The target is a barstar (barnase inhibitor) domain-containing protein from Actinomycetes.

Target sequence: MPWLQSGPLFRVHASAREQLDAFLNRHGYRRLDLDGHAMTSRSAAHLELARAFGFPDYYGENWDAFDESFEDVIEQHASGLVAVVWNHMNVSAGLAPATTVEVGCALLDKRATPLDVFAVGDGDDFDRP

Starting binder sequence: SPEDEGLSPEERKKKYNREVAEEFIDVLRKWLEGRGEMEKFKKMKKIIEKLSSMTVRILVVVIFDLLQIL

Modelled complex:
């Protein structure tokens, strides 16, 4: 599985999706899905993060709020593995590149916790099975 | 944009790539400066400036790789 060695943010080609799903199921990951199609502005990206992580309605749509809300989520899941599956990451990278870098930075800052990030997309910049 | 009206398609692409590279640098400065990693930021800025001809999507992926290697 070449995409498992691309880390620390794993870049998974869409053709390897069944392998990814099987790997996450086998290792007991709790899965949180981001939709790159929905992440085409900073505000839209924050709303998608809030939806996927289950942040409260008063979420402030800034990175300080993300850090605080993320800590709450981690307390709820402290004993398990969490996978962020970033679907259609190639779409957000093309349409909102700076926002995509911001989100990636925020998620990579959390890799020291039990959080793994699997960016799924089409193209040669993603690893095939 | 009104300022794009006098530009060829190639000139518009180069202008866009430069503007996006500047946005990447601003984002990375904020994140890395706040984490006390200014040496990493300086190295990444230098690399991004040299790679400004890459497609924006590919440069995003390169940035994620650099954040982990450096």
């Amino acid at each position: 599985m070449p995409w498992l060695q691309s880390g620390p943010l794993f870049r998974v080609h869409a053709s390897a999706r069944e392998q990814l799903d099987a790997f996450l199921n086998r290792h007991g990951y709790r899965r949180l899905d981001l939709d790159g199609h929905a992440m085409t502005s900073r505000s839209a990206a924050h709303l998608e993060l809030a939806r996927a992580f289950g942040f409260p309605d008063y979420y402030g749509e800034n990175w300080d709020a993300f850090d605080e809300s993320f800590e709450d989520v981690i307390e709820q899941h402290a004993s398990g593995l969490v996978a962020v599956v970033w679907n259609h990451m190639n779409v957000s990278a093309g349409l909102a590149p700076a926002t995509t870098v911001e989100v990636g930075c925020a998620l990579l800052d959390k890799r020291a916790t039990p959080l793994d990030v699997f960016a799924v997309g089409d193209g040669d910049d993603f690893d095939r099975p | 944009s009104p300022e794009d009206e006098g530009l060829s398609p190639e000139e518009r692409k180069k202008k866009y790539n430069r503007e996006v590279a500047e946005e990447f640098i601003d984002v990375l400065r904020k994140w890395l400066e706040g984490r006390g990693e200014m040496e990493k930021f300086k190295k990444m800025k230098k690399i991004i400036e040299k790679l400004s001809s890459m497609t924006v999507r590919i440069l995003v992926v390169v940035i994620f790789d650099l954040l982990q290697i450096l």

All structures and binding changes here are computed predictions, not laboratory measurements.

The binder's E23 rests against the target's A98. Does mutating E to F at position 23 help or harm binding?

Prediction: It harms binding greatly, and the starting binder remains the parent sequence. The candidate cannot be placed reliably on the target, so there are no contacts to explain the loss.

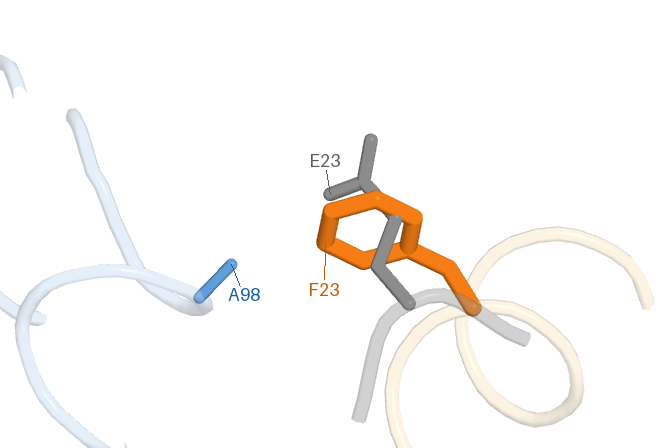
E to F at position 23 beside target A98, with the old side chain gray, the new one orange and the target's residues blue. These views use one predicted model apiece and draw its polar contacts as dashes; the description keeps to bonds found in a majority of the models.

The binder's L28 only grazes target V101 and C105. Does binding rise after mutating L to R at position 28?

Prediction: No, it falls sharply. No dependable bound arrangement emerges, though a charged side chain may be hard to accommodate beside these nonpolar residues.

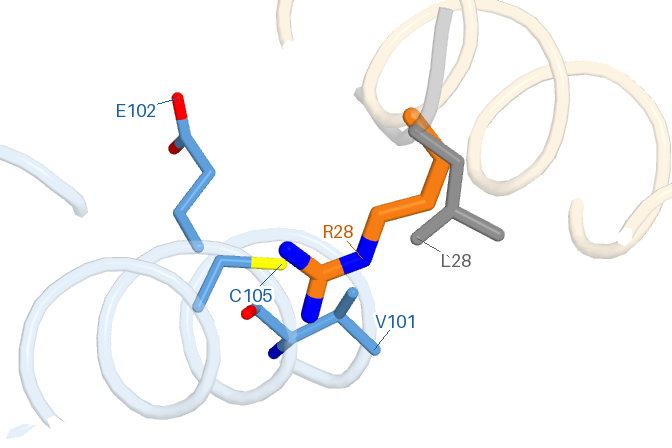
L to R at position 28, overlaid on the parent's pose, near target V101, E102 and C105.

The binder's I58 makes slight contact with target D125. Does the candidate with I to S at position 58 gain or lose affinity?

Prediction: It gains a great deal of affinity and becomes the parent sequence. S58 hydrogen bonds to D125, suggesting that a small hydroxyl suits this acidic neighbor better than a hydrocarbon. The binder's R57 also gives up target N90 and its salt bridge with D125 while picking up G94, and binder E23 eases off target A98.

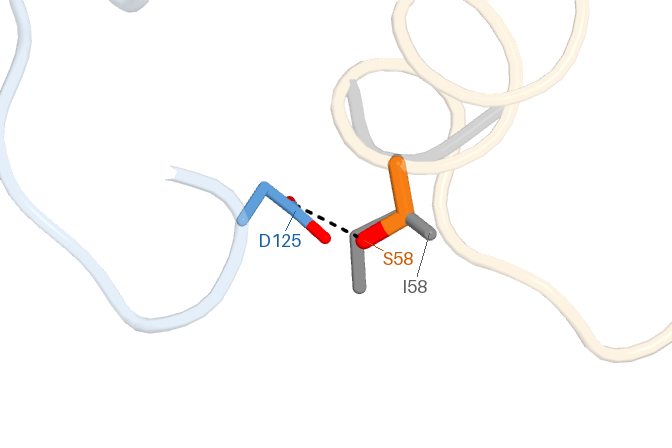
I to S at position 58 beside target D125.

The binder's W31 lies against target W63, C105, A106 and D109, while its F64 nestles among target L9, W86, M89, T100, V101 and G104. Would a candidate with W to Y at position 31 and F to M at position 64 bind less well than the parent sequence?

Prediction: Yes, less well. Y31 keeps only C105 and D109, and M64 loses W86, although binder V60 and D65 add packing against target T100 and R11, respectively. Either smaller side chain could be responsible, and this pair alone cannot separate them.

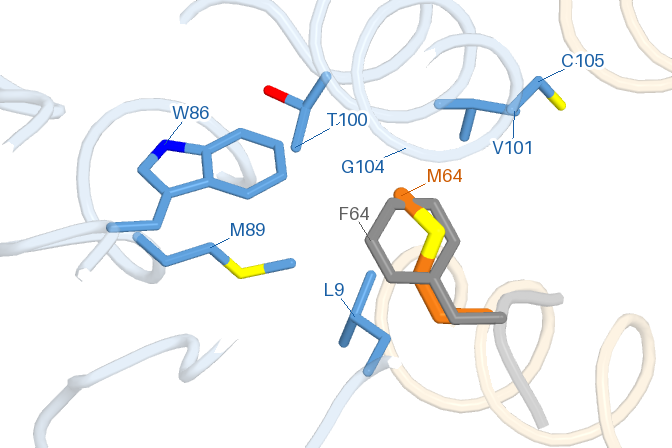
F to M at position 64 among target L9, W86, M89, T100, V101 and G104.

The binder's Q68 hydrogen bonds to the backbone of target L9 and touches L9 and L108. Is mutating Q to N at position 68 helpful or harmful to binding?

Prediction: Very harmful. N68 bonds to the backbone of target G7 and touches P8 instead. Asparagine has the same amide on a chain one carbon shorter, probably too short to reach the original partners.

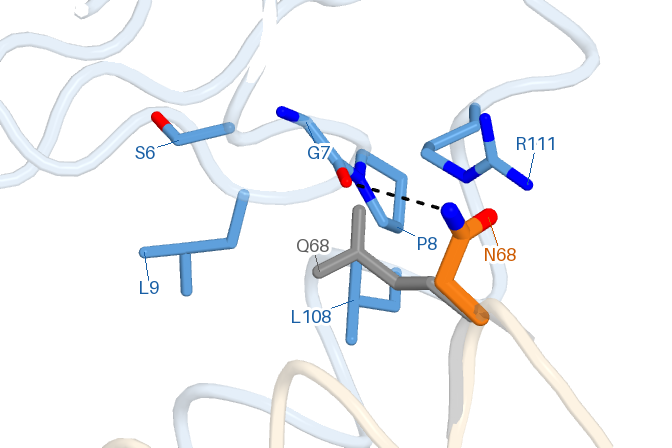
Q to N at position 68 near target G7, P8, L9 and L108.

The binder's V27 sits against target E102. Does binding increase with V to W at position 27?

Prediction: No, it drops steeply. W27 keeps E102 and also reaches target W63, so the contacts alone do not explain the drop. The large ring may crowd a spot suited to a compact residue.

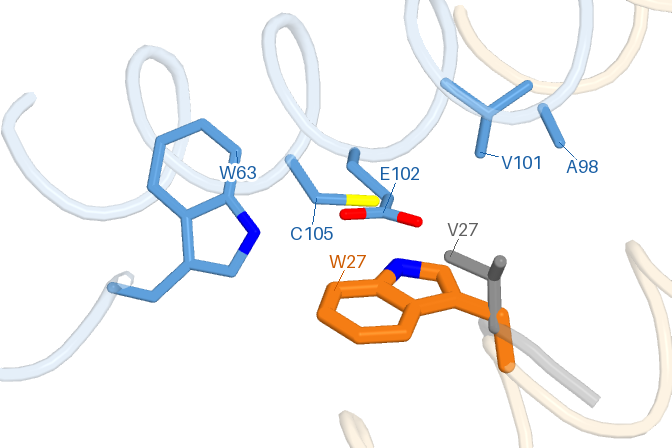
V to W at position 27 near target W63, V101 and E102.

The binder's F64 occupies the largely nonpolar pocket formed by target L9, W86, M89, T100, V101 and G104. Is affinity gained or lost with F to Y at position 64?

Prediction: Much affinity is lost. Y64 hydrogen bonds to the backbone of target S6, G7 and L9 and rests on only P8 and L9. The binder shifts, separating its V20 from target P97 and its Q68 from target L9. The pocket likely cannot satisfy the added hydroxyl, which draws the ring toward the loop.

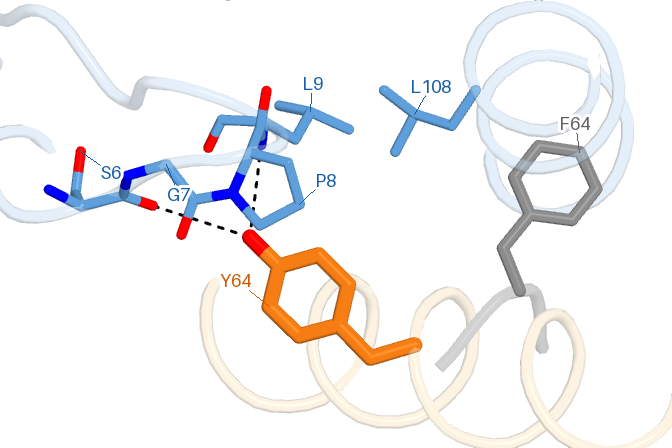
F to Y at position 64, with the parent overlaid on the new pose, near target S6, G7, P8 and L9.

The binder's W31 spans target W63, C105, A106 and D109. Would W to Y at position 31, on its own, weaken binding relative to the parent sequence?

Prediction: No, this candidate binds better and becomes the parent sequence. Y31 lies against C105 and D109 and hydrogen bonds to the C105 backbone, which may outweigh its smaller footprint. This points to methionine at position 64 as the likely liability in the earlier pair.

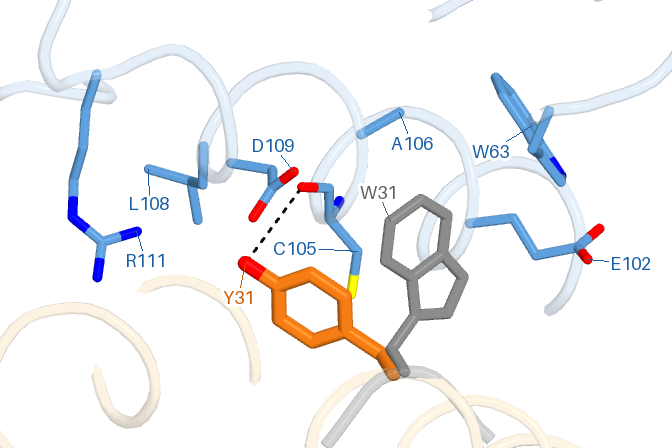
W to Y at position 31 near target W63, C105, A106 and D109.

The binder's Q68 now touches target P8, L9 and L108 and still bonds to the L9 backbone. Does Q to S at position 68 help or harm binding?

Prediction: It harms binding severely. S68 touches only P8, and binder F64 loses target W86. Like asparagine, serine is polar but appears to lack the necessary reach.

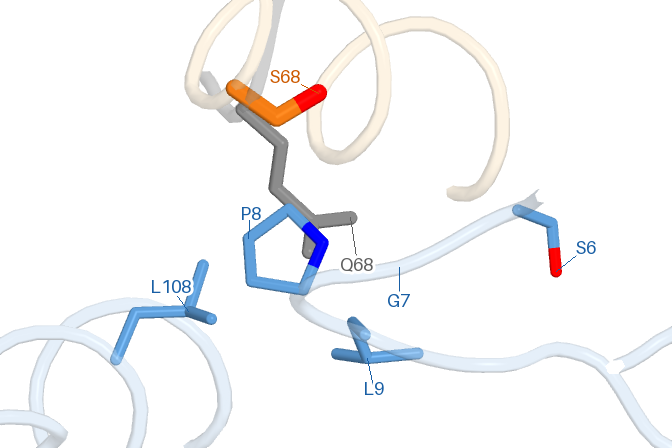
Q to S at position 68 near target P8, L9 and L108.

The binder's R57 lies along target A93 and G94. Does binding rise after mutating R to F at position 57?

Prediction: No, it falls. F57 meets target N90, A93, D125 and F126, but binder S58 loses its hydrogen bond to D125, and binder V60 parts from target A93 and P97. The ring seems to make its contacts at its neighbors' expense.

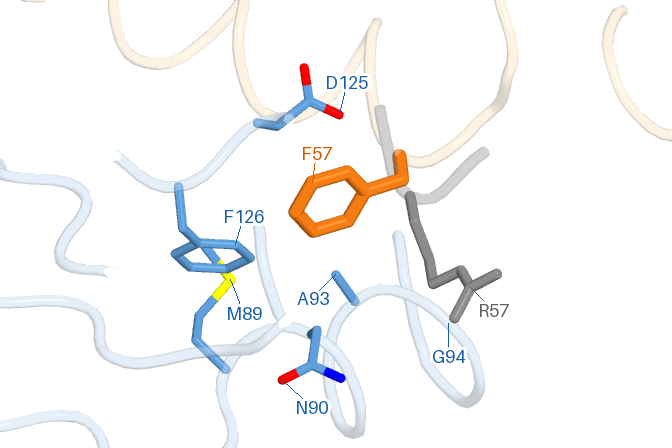
R to F at position 57 near target N90, A93, G94, D125 and F126.

The binder's F24 covers target P97, A98 and V101. Does the candidate with F to W at position 24 gain or lose affinity?

Prediction: It loses a great deal. W24 touches the same residues, so the contacts offer no clear cause. The bulkier ring may fit poorly against this target helix.

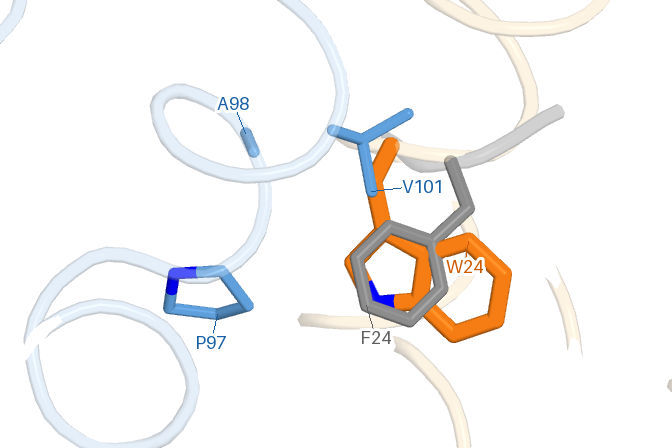
F to W at position 24 beside target P97, A98 and V101.

The binder's V20 touches target P97, and its R57 touches target A93 and G94. Would a candidate with V to E at position 20 and R to Y at position 57 bind less well than the parent sequence?

Prediction: Yes, far less well. E20 has no lasting contact with the target. Y57 meets target N90, D125 and F126 and bonds to the D122 backbone, while binder L7 picks up target V91, G94 and L95. Losing a nonpolar partner for P97 and placing another ring at position 57 could both contribute.

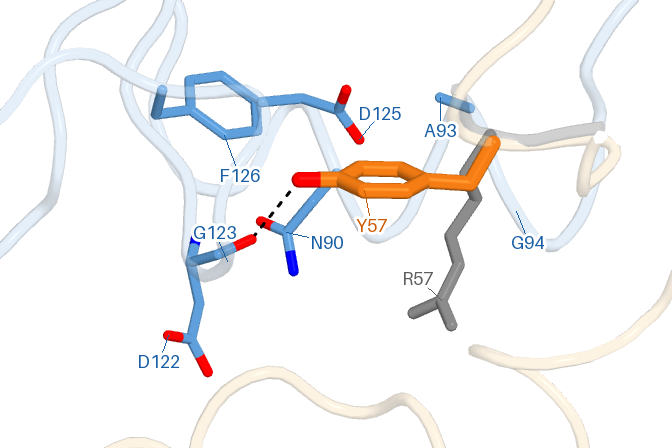
R to Y at position 57 near target N90, D122, D125 and F126.

The binder's E23 just brushes target A98, while its Q68 contacts target P8, L9 and L108 and bonds to the L9 backbone. Do E to M at position 23 and Q to Y at position 68 together help or harm binding?

Prediction: They harm it greatly. M23 settles against A98, but Y68 keeps only P8. Binder F64 and L67 lose target W86 and L108, respectively, although binder R35 no longer sits close to the similarly charged target R111. The losses resemble those of other replacements at position 68, but neither mutation is isolated here.

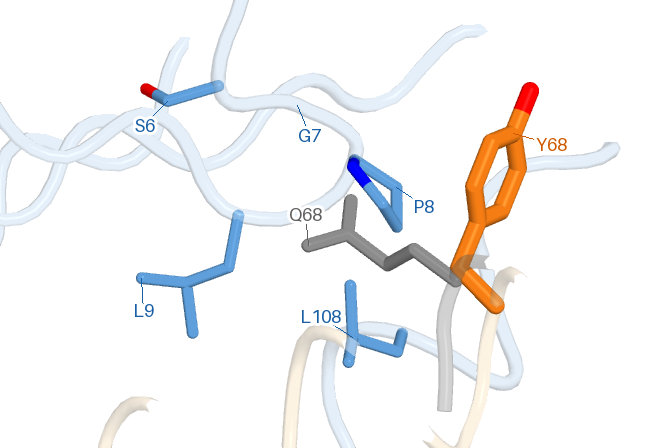
Q to Y at position 68 near target P8, L9 and L108.

The binder's K13 has no consistent target contact, and its I63 leans on target V101. Does binding improve with K to E at position 13 and I to V at position 63?

Prediction: No, it declines. E13 likewise finds no partner and V63 still touches V101, so the contacts leave the cause open. Thinner packing or the charge reversal could be involved.

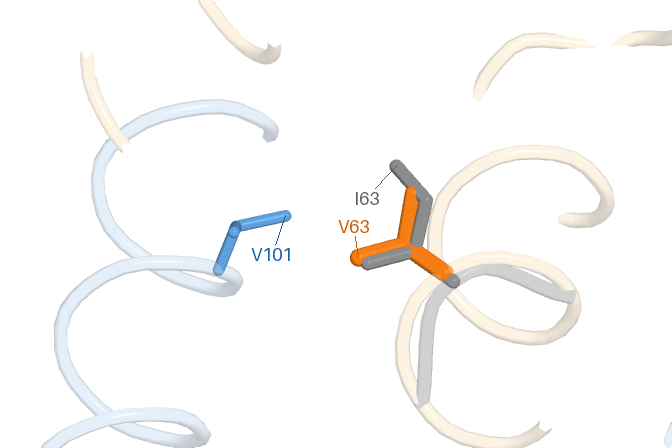
I to V at position 63 beside target V101.

The binder's Y16 skims target G94 and P97. Is affinity gained or lost with Y to F at position 16?

Prediction: It is lost, by a wide margin. F16 makes no sustained contact with the target. The hydroxyl apparently matters, though such light contacts do not account for so large an effect.

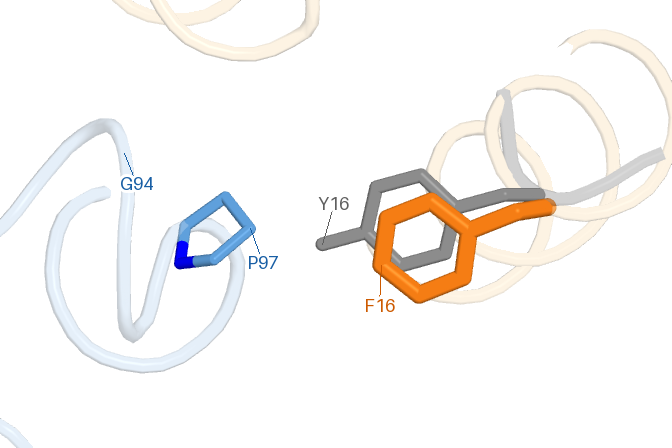
Y to F at position 16 near target G94 and P97.

The binder's L28 grazes target V101 and C105, and its loop residue T55 has no regular target contact. Would a candidate with L to I at position 28 and T to E at position 55 bind less well than the parent sequence?

Prediction: No, it binds better, and both mutations join the parent sequence. I28 now rests against V101, while E55 still has no steady partner. Isoleucine's branching may fit V101 more snugly, but the gain belongs to the pair.

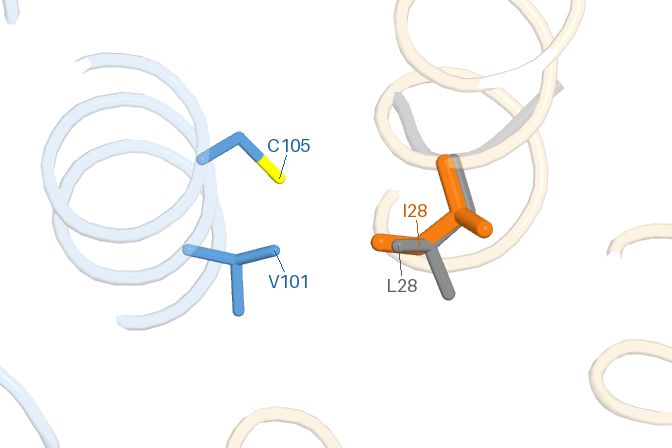
L to I at position 28 beside target V101 and C105.

The binder's F24 lies over target P97, A98 and V101. Does F to L at position 24 help or harm binding?

Prediction: Neither, really, so the parent sequence keeps F24. L24 covers the same residues, and binder V60 adds contact with target T100. Taken with the tryptophan result, this suggests that moderate nonpolar bulk is enough here, with or without a ring.

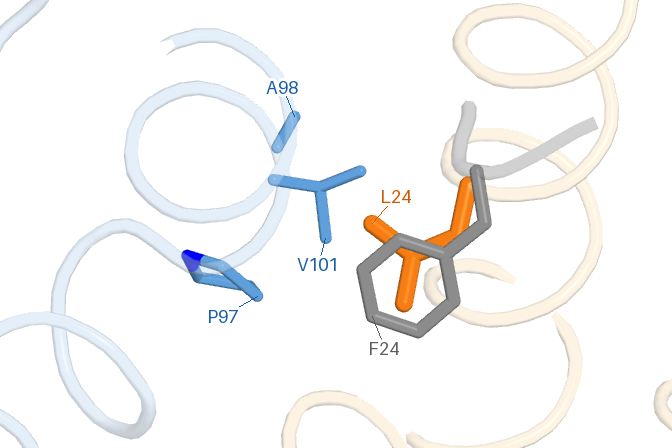
F to L at position 24 beside target P97, A98 and V101.

Which candidate ranks highest overall?

Prediction: The one carrying L to I at position 28, W to Y at position 31, T to E at position 55 and I to S at position 58. It is expected to bind far better than the starting binder, and its interface is modelled with confidence.

Its sequence: SPEDEGLSPEERKKKYNREVAEEFIDVIRKYLEGRGEMEKFKKMKKIIEKLSSMEVRSLVVVIFDLLQIL

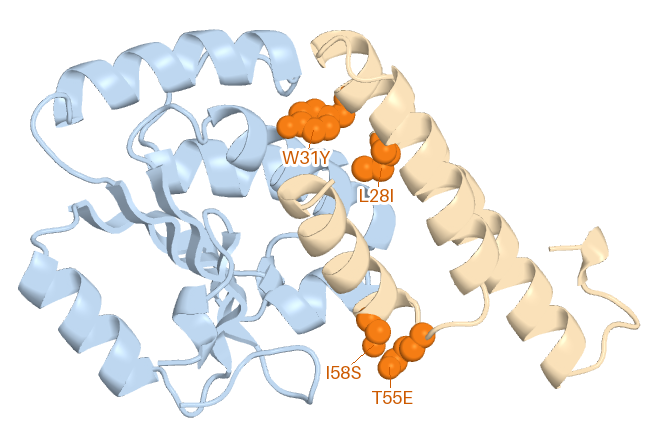
The final complex, with the target pale blue, the binder pale orange and the side chains that differ from the start as orange spheres.

What does this target want from a binder?

The predictions favor a close nonpolar fit along the target helix running from P97 to L108. The binder's first helix supplies V20, F24, V27 and I28, and its third supplies V56, V60, I63, F64 and L67. Phenylalanine is the preferred residue tried at position 64, where it reaches target W86, while position 24 accepts phenylalanine or leucine.

Around that core, they favor polar groups with the right reach: glutamine at 68 for the target's L9 backbone, serine at 58 for target D125, and tyrosine at 16. Tyrosine is also preferred at 31, against target C105 and D109, although its backbone hydrogen bond is absent from the final model. Binder R35 and D65 form salt bridges with target D109 and R11, respectively, but neither is varied here.

The predictions disfavor large rings at binder positions 23, 27 and 57, tryptophan at 24, arginine at 28, a hydroxyl at 64 and shorter side chains at 68. Extra contacts alone do not ensure better predicted binding, especially when they displace existing ones.